# An antibody Fv against acetolactate synthase

The starting design was an antibody Fv set against a largely helical, arginine-rich face of acetolactate synthase from Alphaproteobacteria. Nothing was measured: all structures and effects on binding were computed.

Target sequence: MTERLTIHFTPAEGAVLRMLGLVERRGYLLRHVTMKEDGGTASLVIDVEPRDSGRRVEVVAQQLGRLIDVNSVNLATPDAGSFS

Starting design: VH: EVQLVESGGGLVQPGGSLRLSCAASGFTFSKYDMNWVRQAPGKGLEWVGEINKPSQGGTTHYAESVKGRFTISRDDSKNSLYLQMNSLKTEDTAVYYCARLDPIEDGGGYYAPILDPWGQGTTVTVSS VL: DIVMTQTPLSLSVTPGQPASISCKSSQSFGDSDDSMFLNWVLQKPGQSPQRLIYEISIRASGVPDRFSGSGSGTDFTLKISRVEAEDVGVYYCMQGILGPTFGQGTKLEIK

HC and LC mark the binder's heavy and light chains, and numbering runs sequentially along each chain.

Target R66 formed salt bridges with HC D33 and HC E50 and lay against HC L101. HC K53 hydrogen-bonded to the target backbone at G65, L67 and V70, while HC K31, HC Y32 and HC P103 gathered around target I68. The light chain added salt bridges from LC D34 to target R55 and from LC E55 to target R25.

1. The modeled complex suggested that HC P113F/LC G96D tightened binding relative to the starting design. Neither original residue had a steady contact. The phenylalanine packed against target Q63, R66 and L67, and the aspartate engaged R66 through a salt bridge and a backbone hydrogen bond. R66 lost its salt bridges to HC D33 and HC E50, while HC S55 gained a hydrogen bond to the backbone of target N71. Either substitution could have supplied the benefit, and both were carried forward.

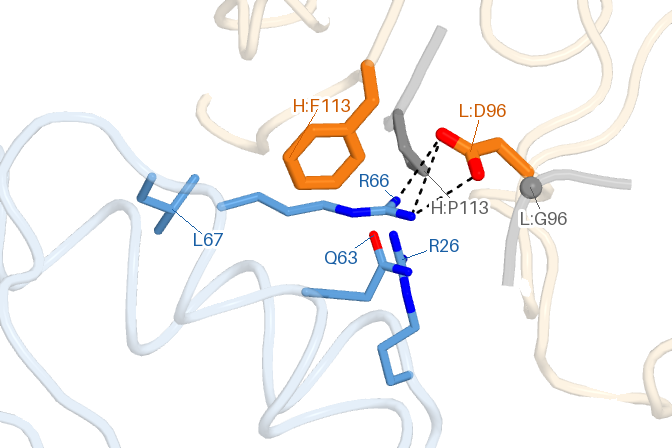
HC P113F/LC G96D beside target R26, Q63, R66 and L67, with old side chains gray, new ones orange and target residues blue. In every panel, a dashed line is a polar contact in that particular model; only those that persist from model to model count as bonds in the text.

2. With HC K53H included, the binder was predicted to underperform the best design so far. Histidine kept the hydrogen bonds to the backbone of target G65, L67 and V70, so the contacts did not explain the loss. Lysine's positive charge may suit backbone carbonyls at a helix end better than a mostly neutral ring does. Lysine stayed.

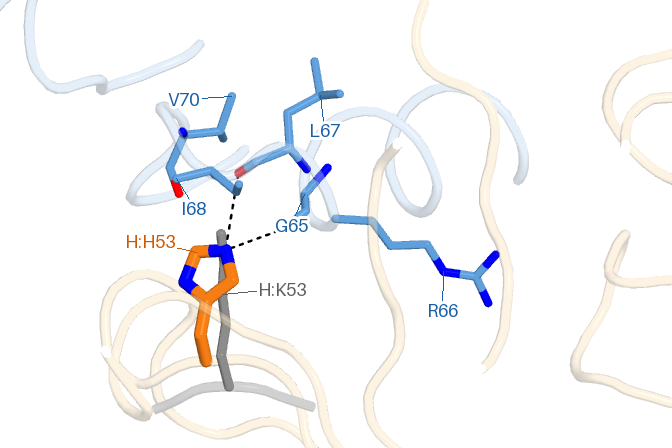
HC K53H beside target G65, L67 and V70.

3. For HC Y32R/HC E50D, the computed verdict was destabilizing for binding. Arginine lay against target I68 as tyrosine had, though a charged group is usually a poorer partner for isoleucine. The shorter acid lost the glutamate's marginal contact with target R66. Either change could have been responsible, and neither was kept.

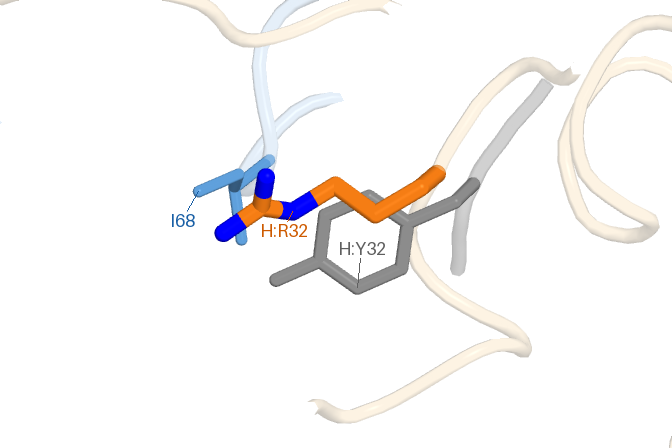
HC Y32R beside target I68.

4. Modeling suggested that HC K53I/HC F113Y greatly loosened binding, and the pair was dropped. The candidate could not be placed reliably on the target, so its contacts were unknown. An isoleucine side chain cannot donate lysine's hydrogen bonds, and tyrosine's hydroxyl may have fitted poorly among target Q63, R66 and L67.

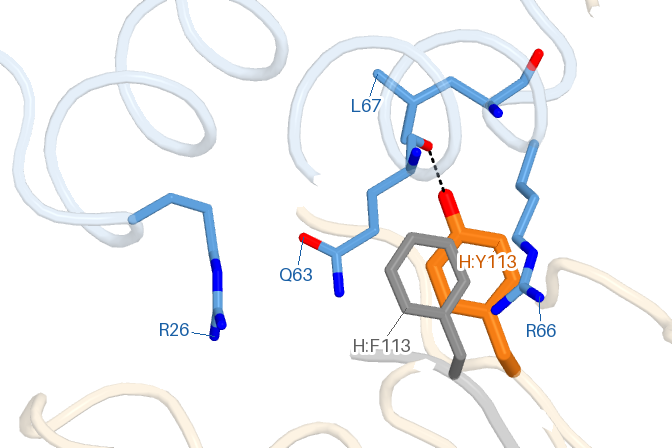
HC F113Y with target R26, Q63, R66 and L67.

5. Carrying HC G109L/HC F113T/LC I56V/LC D96N, the binder was expected to fall behind the best design so far. Threonine only grazed target R66 where phenylalanine had packed broadly, and asparagine kept the backbone hydrogen bond to R66 but lost the salt bridge. The new leucine and valine found no steady partner. Elsewhere, HC Y111 lost its hold on target R18, and HC E105 approached the like-charged target D69. Weaker recognition of R66 was a plausible cause, though not an isolated one, and the set was discarded.

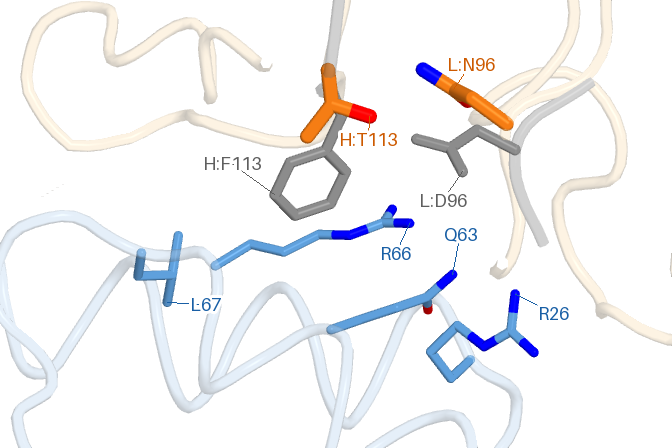
HC F113T/LC D96N beside target Q63, R66 and L67.

6. LC F37L was computed to be neutral for binding. Phenylalanine had rested against target R26 and Q63, which leucine only brushed. That packing apparently contributed little at this stage, and phenylalanine was retained.

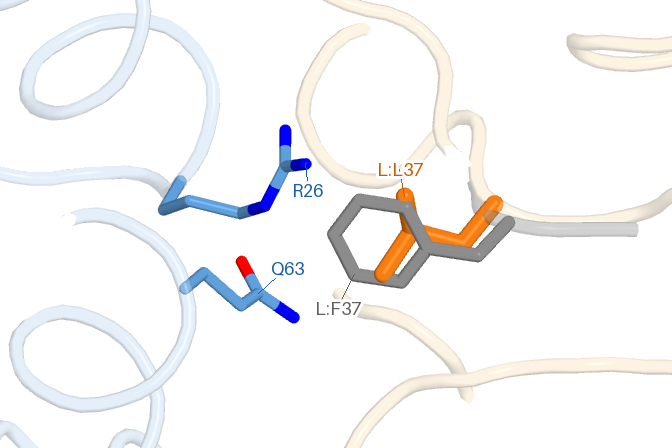
LC F37L beside target R26 and Q63.

7. The modeled complex indicated that HC D33V/HC L101I tightened binding. The aspartate, by now scarcely touching target R66, gave way to a valine that packed against it, and isoleucine preserved leucine's contact with the same residue. LC F37 gained contact with target V59, while LC D96 lost its backbone hydrogen bond to R66. With LC D96 supplying the countercharge, nonpolar neighbors may have suited the arginine's aliphatic stem better than another acid. Both substitutions were adopted.

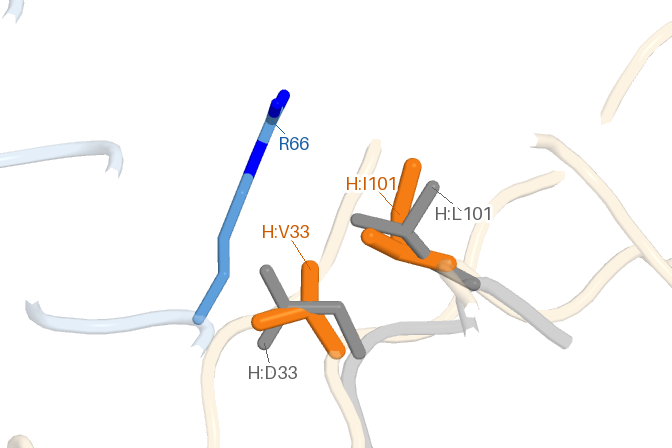
HC D33V/HC L101I beside target R66.

8. With HC S55T, the binder was predicted to track the best design so far closely. Threonine, which shares serine's hydroxyl, reproduced both the packing against target N71 and the hydrogen bond to its backbone. The extra methyl brought no evident benefit, and serine stayed.

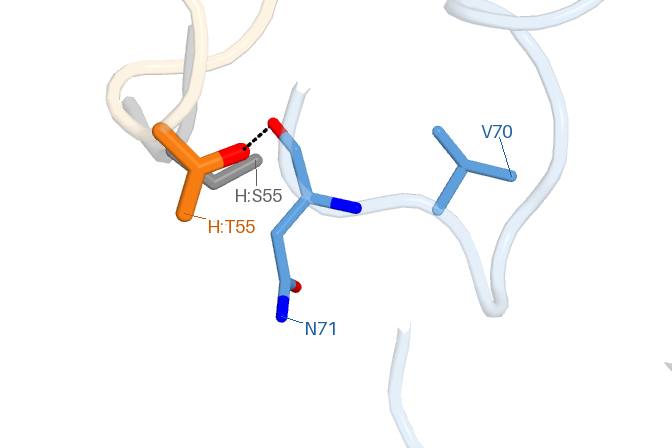
HC S55T beside target V70 and N71.

9. The computed verdict on HC K31W/HC F113E was strongly destabilizing, and neither substitution was kept. No dependable binding geometry emerged. Lysine had lain against target I68, and phenylalanine among target L22, Q63, R66 and L67. Burying a carboxylate beside leucines was probably costly despite the nearby arginine, although the bulky tryptophan could also have interfered.

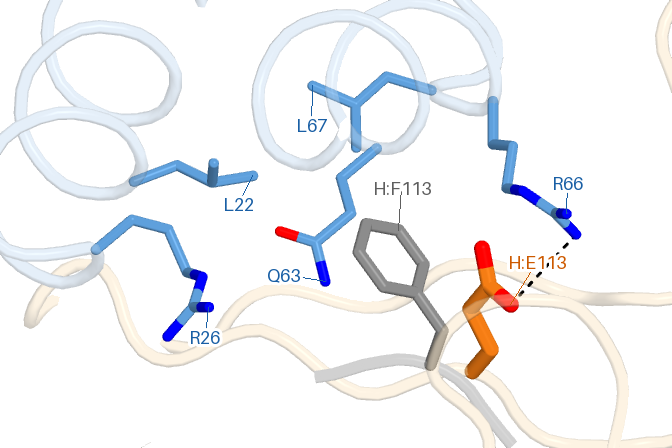
HC F113E with target L22, Q63, R66 and L67.

10. The model suggested that HC I101Y/HC Y111W loosened binding. The new tyrosine still packed against target R66, and tryptophan lay against target R18 and L67, whereas HC Y111 had only skimmed target R25. The contacts thus offered no clear reason for the loss, though the larger rings may have been hard to accommodate. The candidate was set aside.

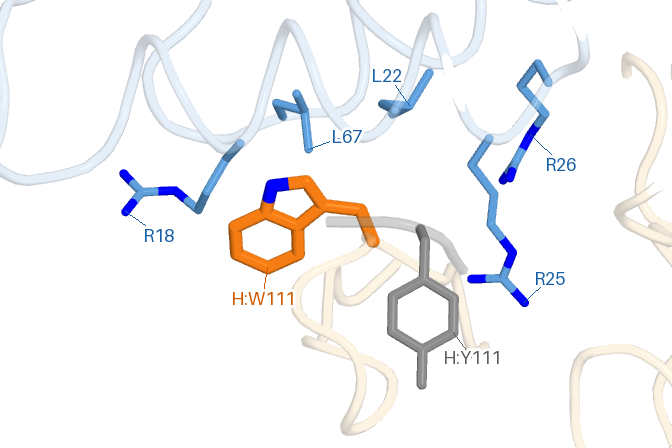
HC Y111W beside target R18, R25 and L67.

11. With HC Q56N in place, the binder was expected to outbind the best design so far. Asparagine kept glutamine's packing against target S72 and added a backbone-to-backbone hydrogen bond with target N71 and a hydrogen bond to the backbone of target V73. The shorter amide seemingly let the loop settle along the target's strand. It was carried forward.

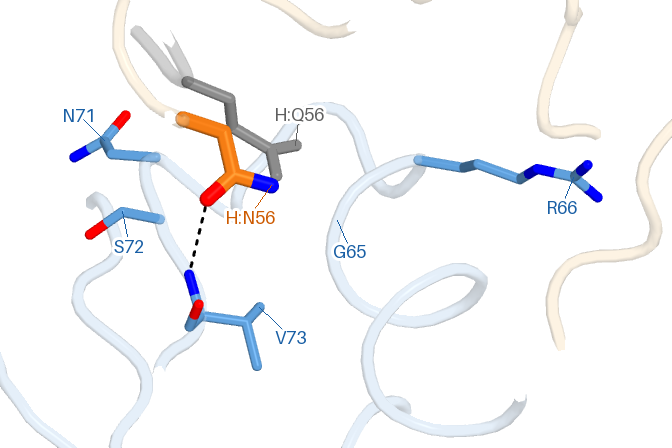
HC Q56N beside target N71, S72 and V73.

12. HC K31N/HC Y32R/HC K53Y/LC L98K was computed to destabilize binding severely and was rejected. The original residues had contacted target I68 (HC K31 and HC Y32), the target backbone at G65, L67 and V70 (HC K53), and target V59 and Q62 (LC L98). The new complex was too uncertain to interpret. Losing HC K53 was a likely contributor, given candidates 2 and 4, but the effects could not be separated.

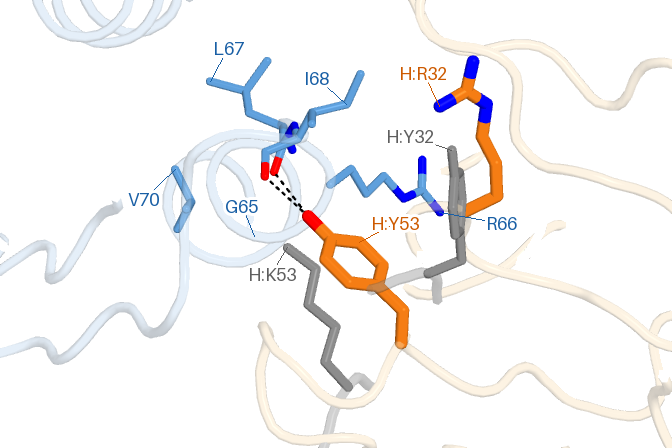
HC Y32R/HC K53Y with target G65, L67, I68 and V70.

13. The modeled complex suggested that HC I101A greatly loosened binding. Alanine lost isoleucine's packing against target R66, and a hydrogen bond from HC E50 to target Q62 also disappeared. As a lone substitution, it pointed directly to the value of side-chain bulk beside R66. Isoleucine was retained.

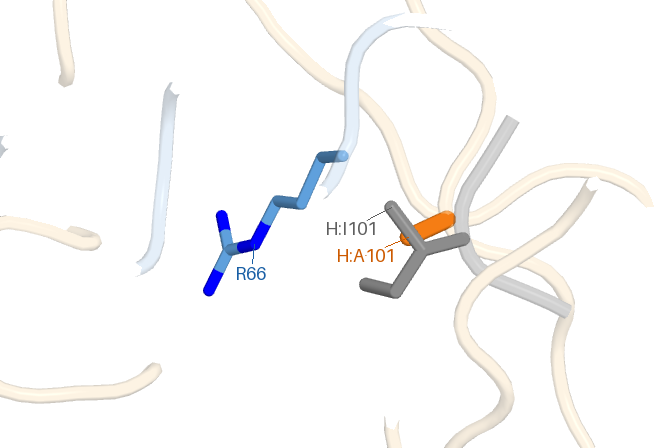
HC I101A beside target R66.

14. A binder carrying LC G30L was predicted to perform much like the best design so far. Glycine had made only a glancing contact with target R55, and leucine made no steady one, so its added surface apparently went unused. The candidate was not adopted.

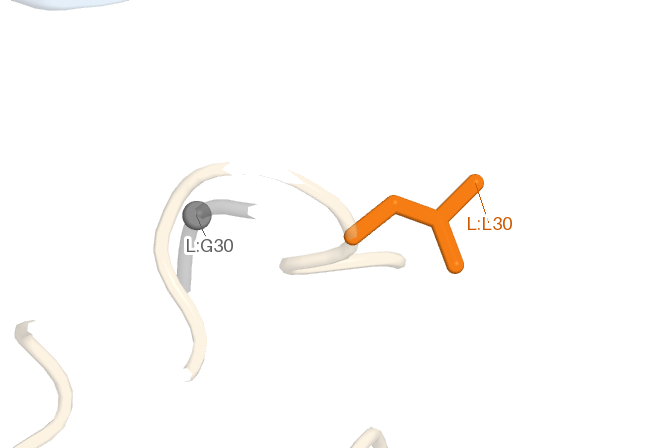
LC G30L, with the old binder laid onto the new pose and no target residue close enough to draw.

15. For HC S55T/LC G30L/LC D31K/LC P100I, the computed verdict was stabilizing for binding, and all were kept. Threonine preserved the contacts with target N71, while leucine and isoleucine had no steady partner. LC D31 had formed salt bridges with target R51 and R55 but sat near the like-charged target D52. Lysine instead lay against target G54, and LC D33 took up a salt bridge with R55. HC E50 lost its hydrogen bond to target Q62. Because HC S55T and LC G30L had each appeared neutral alone, relief of charge repulsion or an indirect effect of LC P100I seemed the likelier explanation.

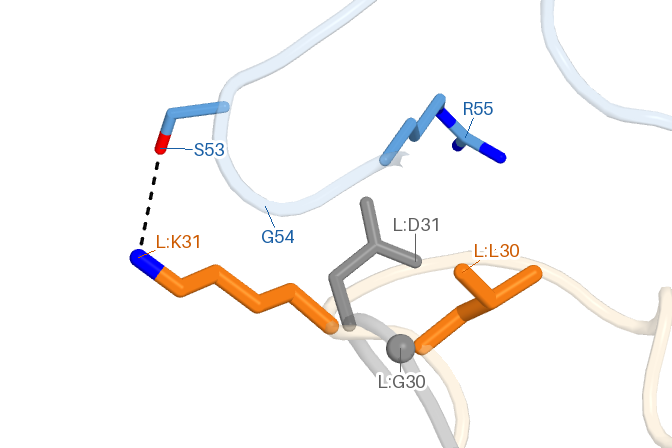
LC G30L/LC D31K beside target S53, G54 and R55, with the old binder laid onto the new pose.

Candidate 15 was the best design overall, with a confidently modeled interface and far better predicted binding than the start. It carried HC D33V/S55T/Q56N/L101I/P113F and LC G30L/D31K/G96D/P100I.

Final design: VH: EVQLVESGGGLVQPGGSLRLSCAASGFTFSKYVMNWVRQAPGKGLEWVGEINKPTNGGTTHYAESVKGRFTISRDDSKNSLYLQMNSLKTEDTAVYYCARIDPIEDGGGYYAFILDPWGQGTTVTVSS VL: DIVMTQTPLSLSVTPGQPASISCKSSQSFLKSDDSMFLNWVLQKPGQSPQRLIYEISIRASGVPDRFSGSGSGTDFTLKISRVEAEDVGVYYCMQDILGITFGQGTKLEIK

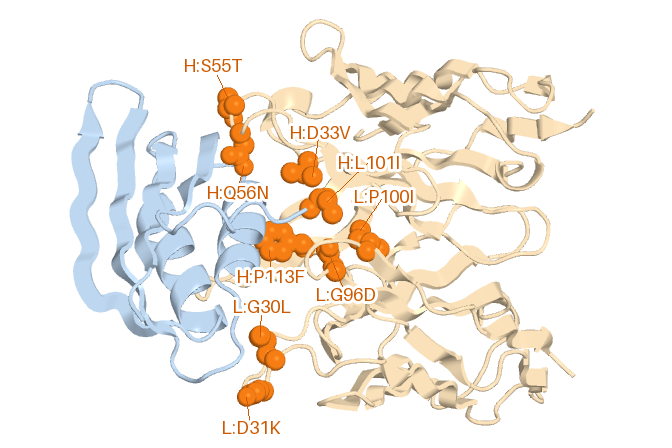
The whole final complex, with the target pale blue, the binder pale orange and side chains that differ from the start as orange spheres.

The predictions favored a binder that surrounded target R66 with nonpolar packing and a countercharge: valine at HC 33, a medium-sized aliphatic residue at HC 101, phenylalanine at HC 113 and aspartate at LC 96. They also favored hydrogen bonds to the target backbone, from lysine at HC 53, a small hydroxyl residue at HC 55 and asparagine at HC 56. Around this center, the best design kept HC Y32 against target I68, LC L98 against target V59 and Q62, and acids at LC 33 and LC 55 paired with target R55 and R25, respectively.

The clearest things to avoid were replacing HC K53 and trimming HC 101 to alanine. More polar residues at HC 113, arginine at HC 32 and larger rings at HC 101 and HC 111 were also disfavored, though each was seen only alongside other substitutions. Even on this arginine-rich surface, an acid appeared useful only where it met an arginine without being pressed against leucines or another acid.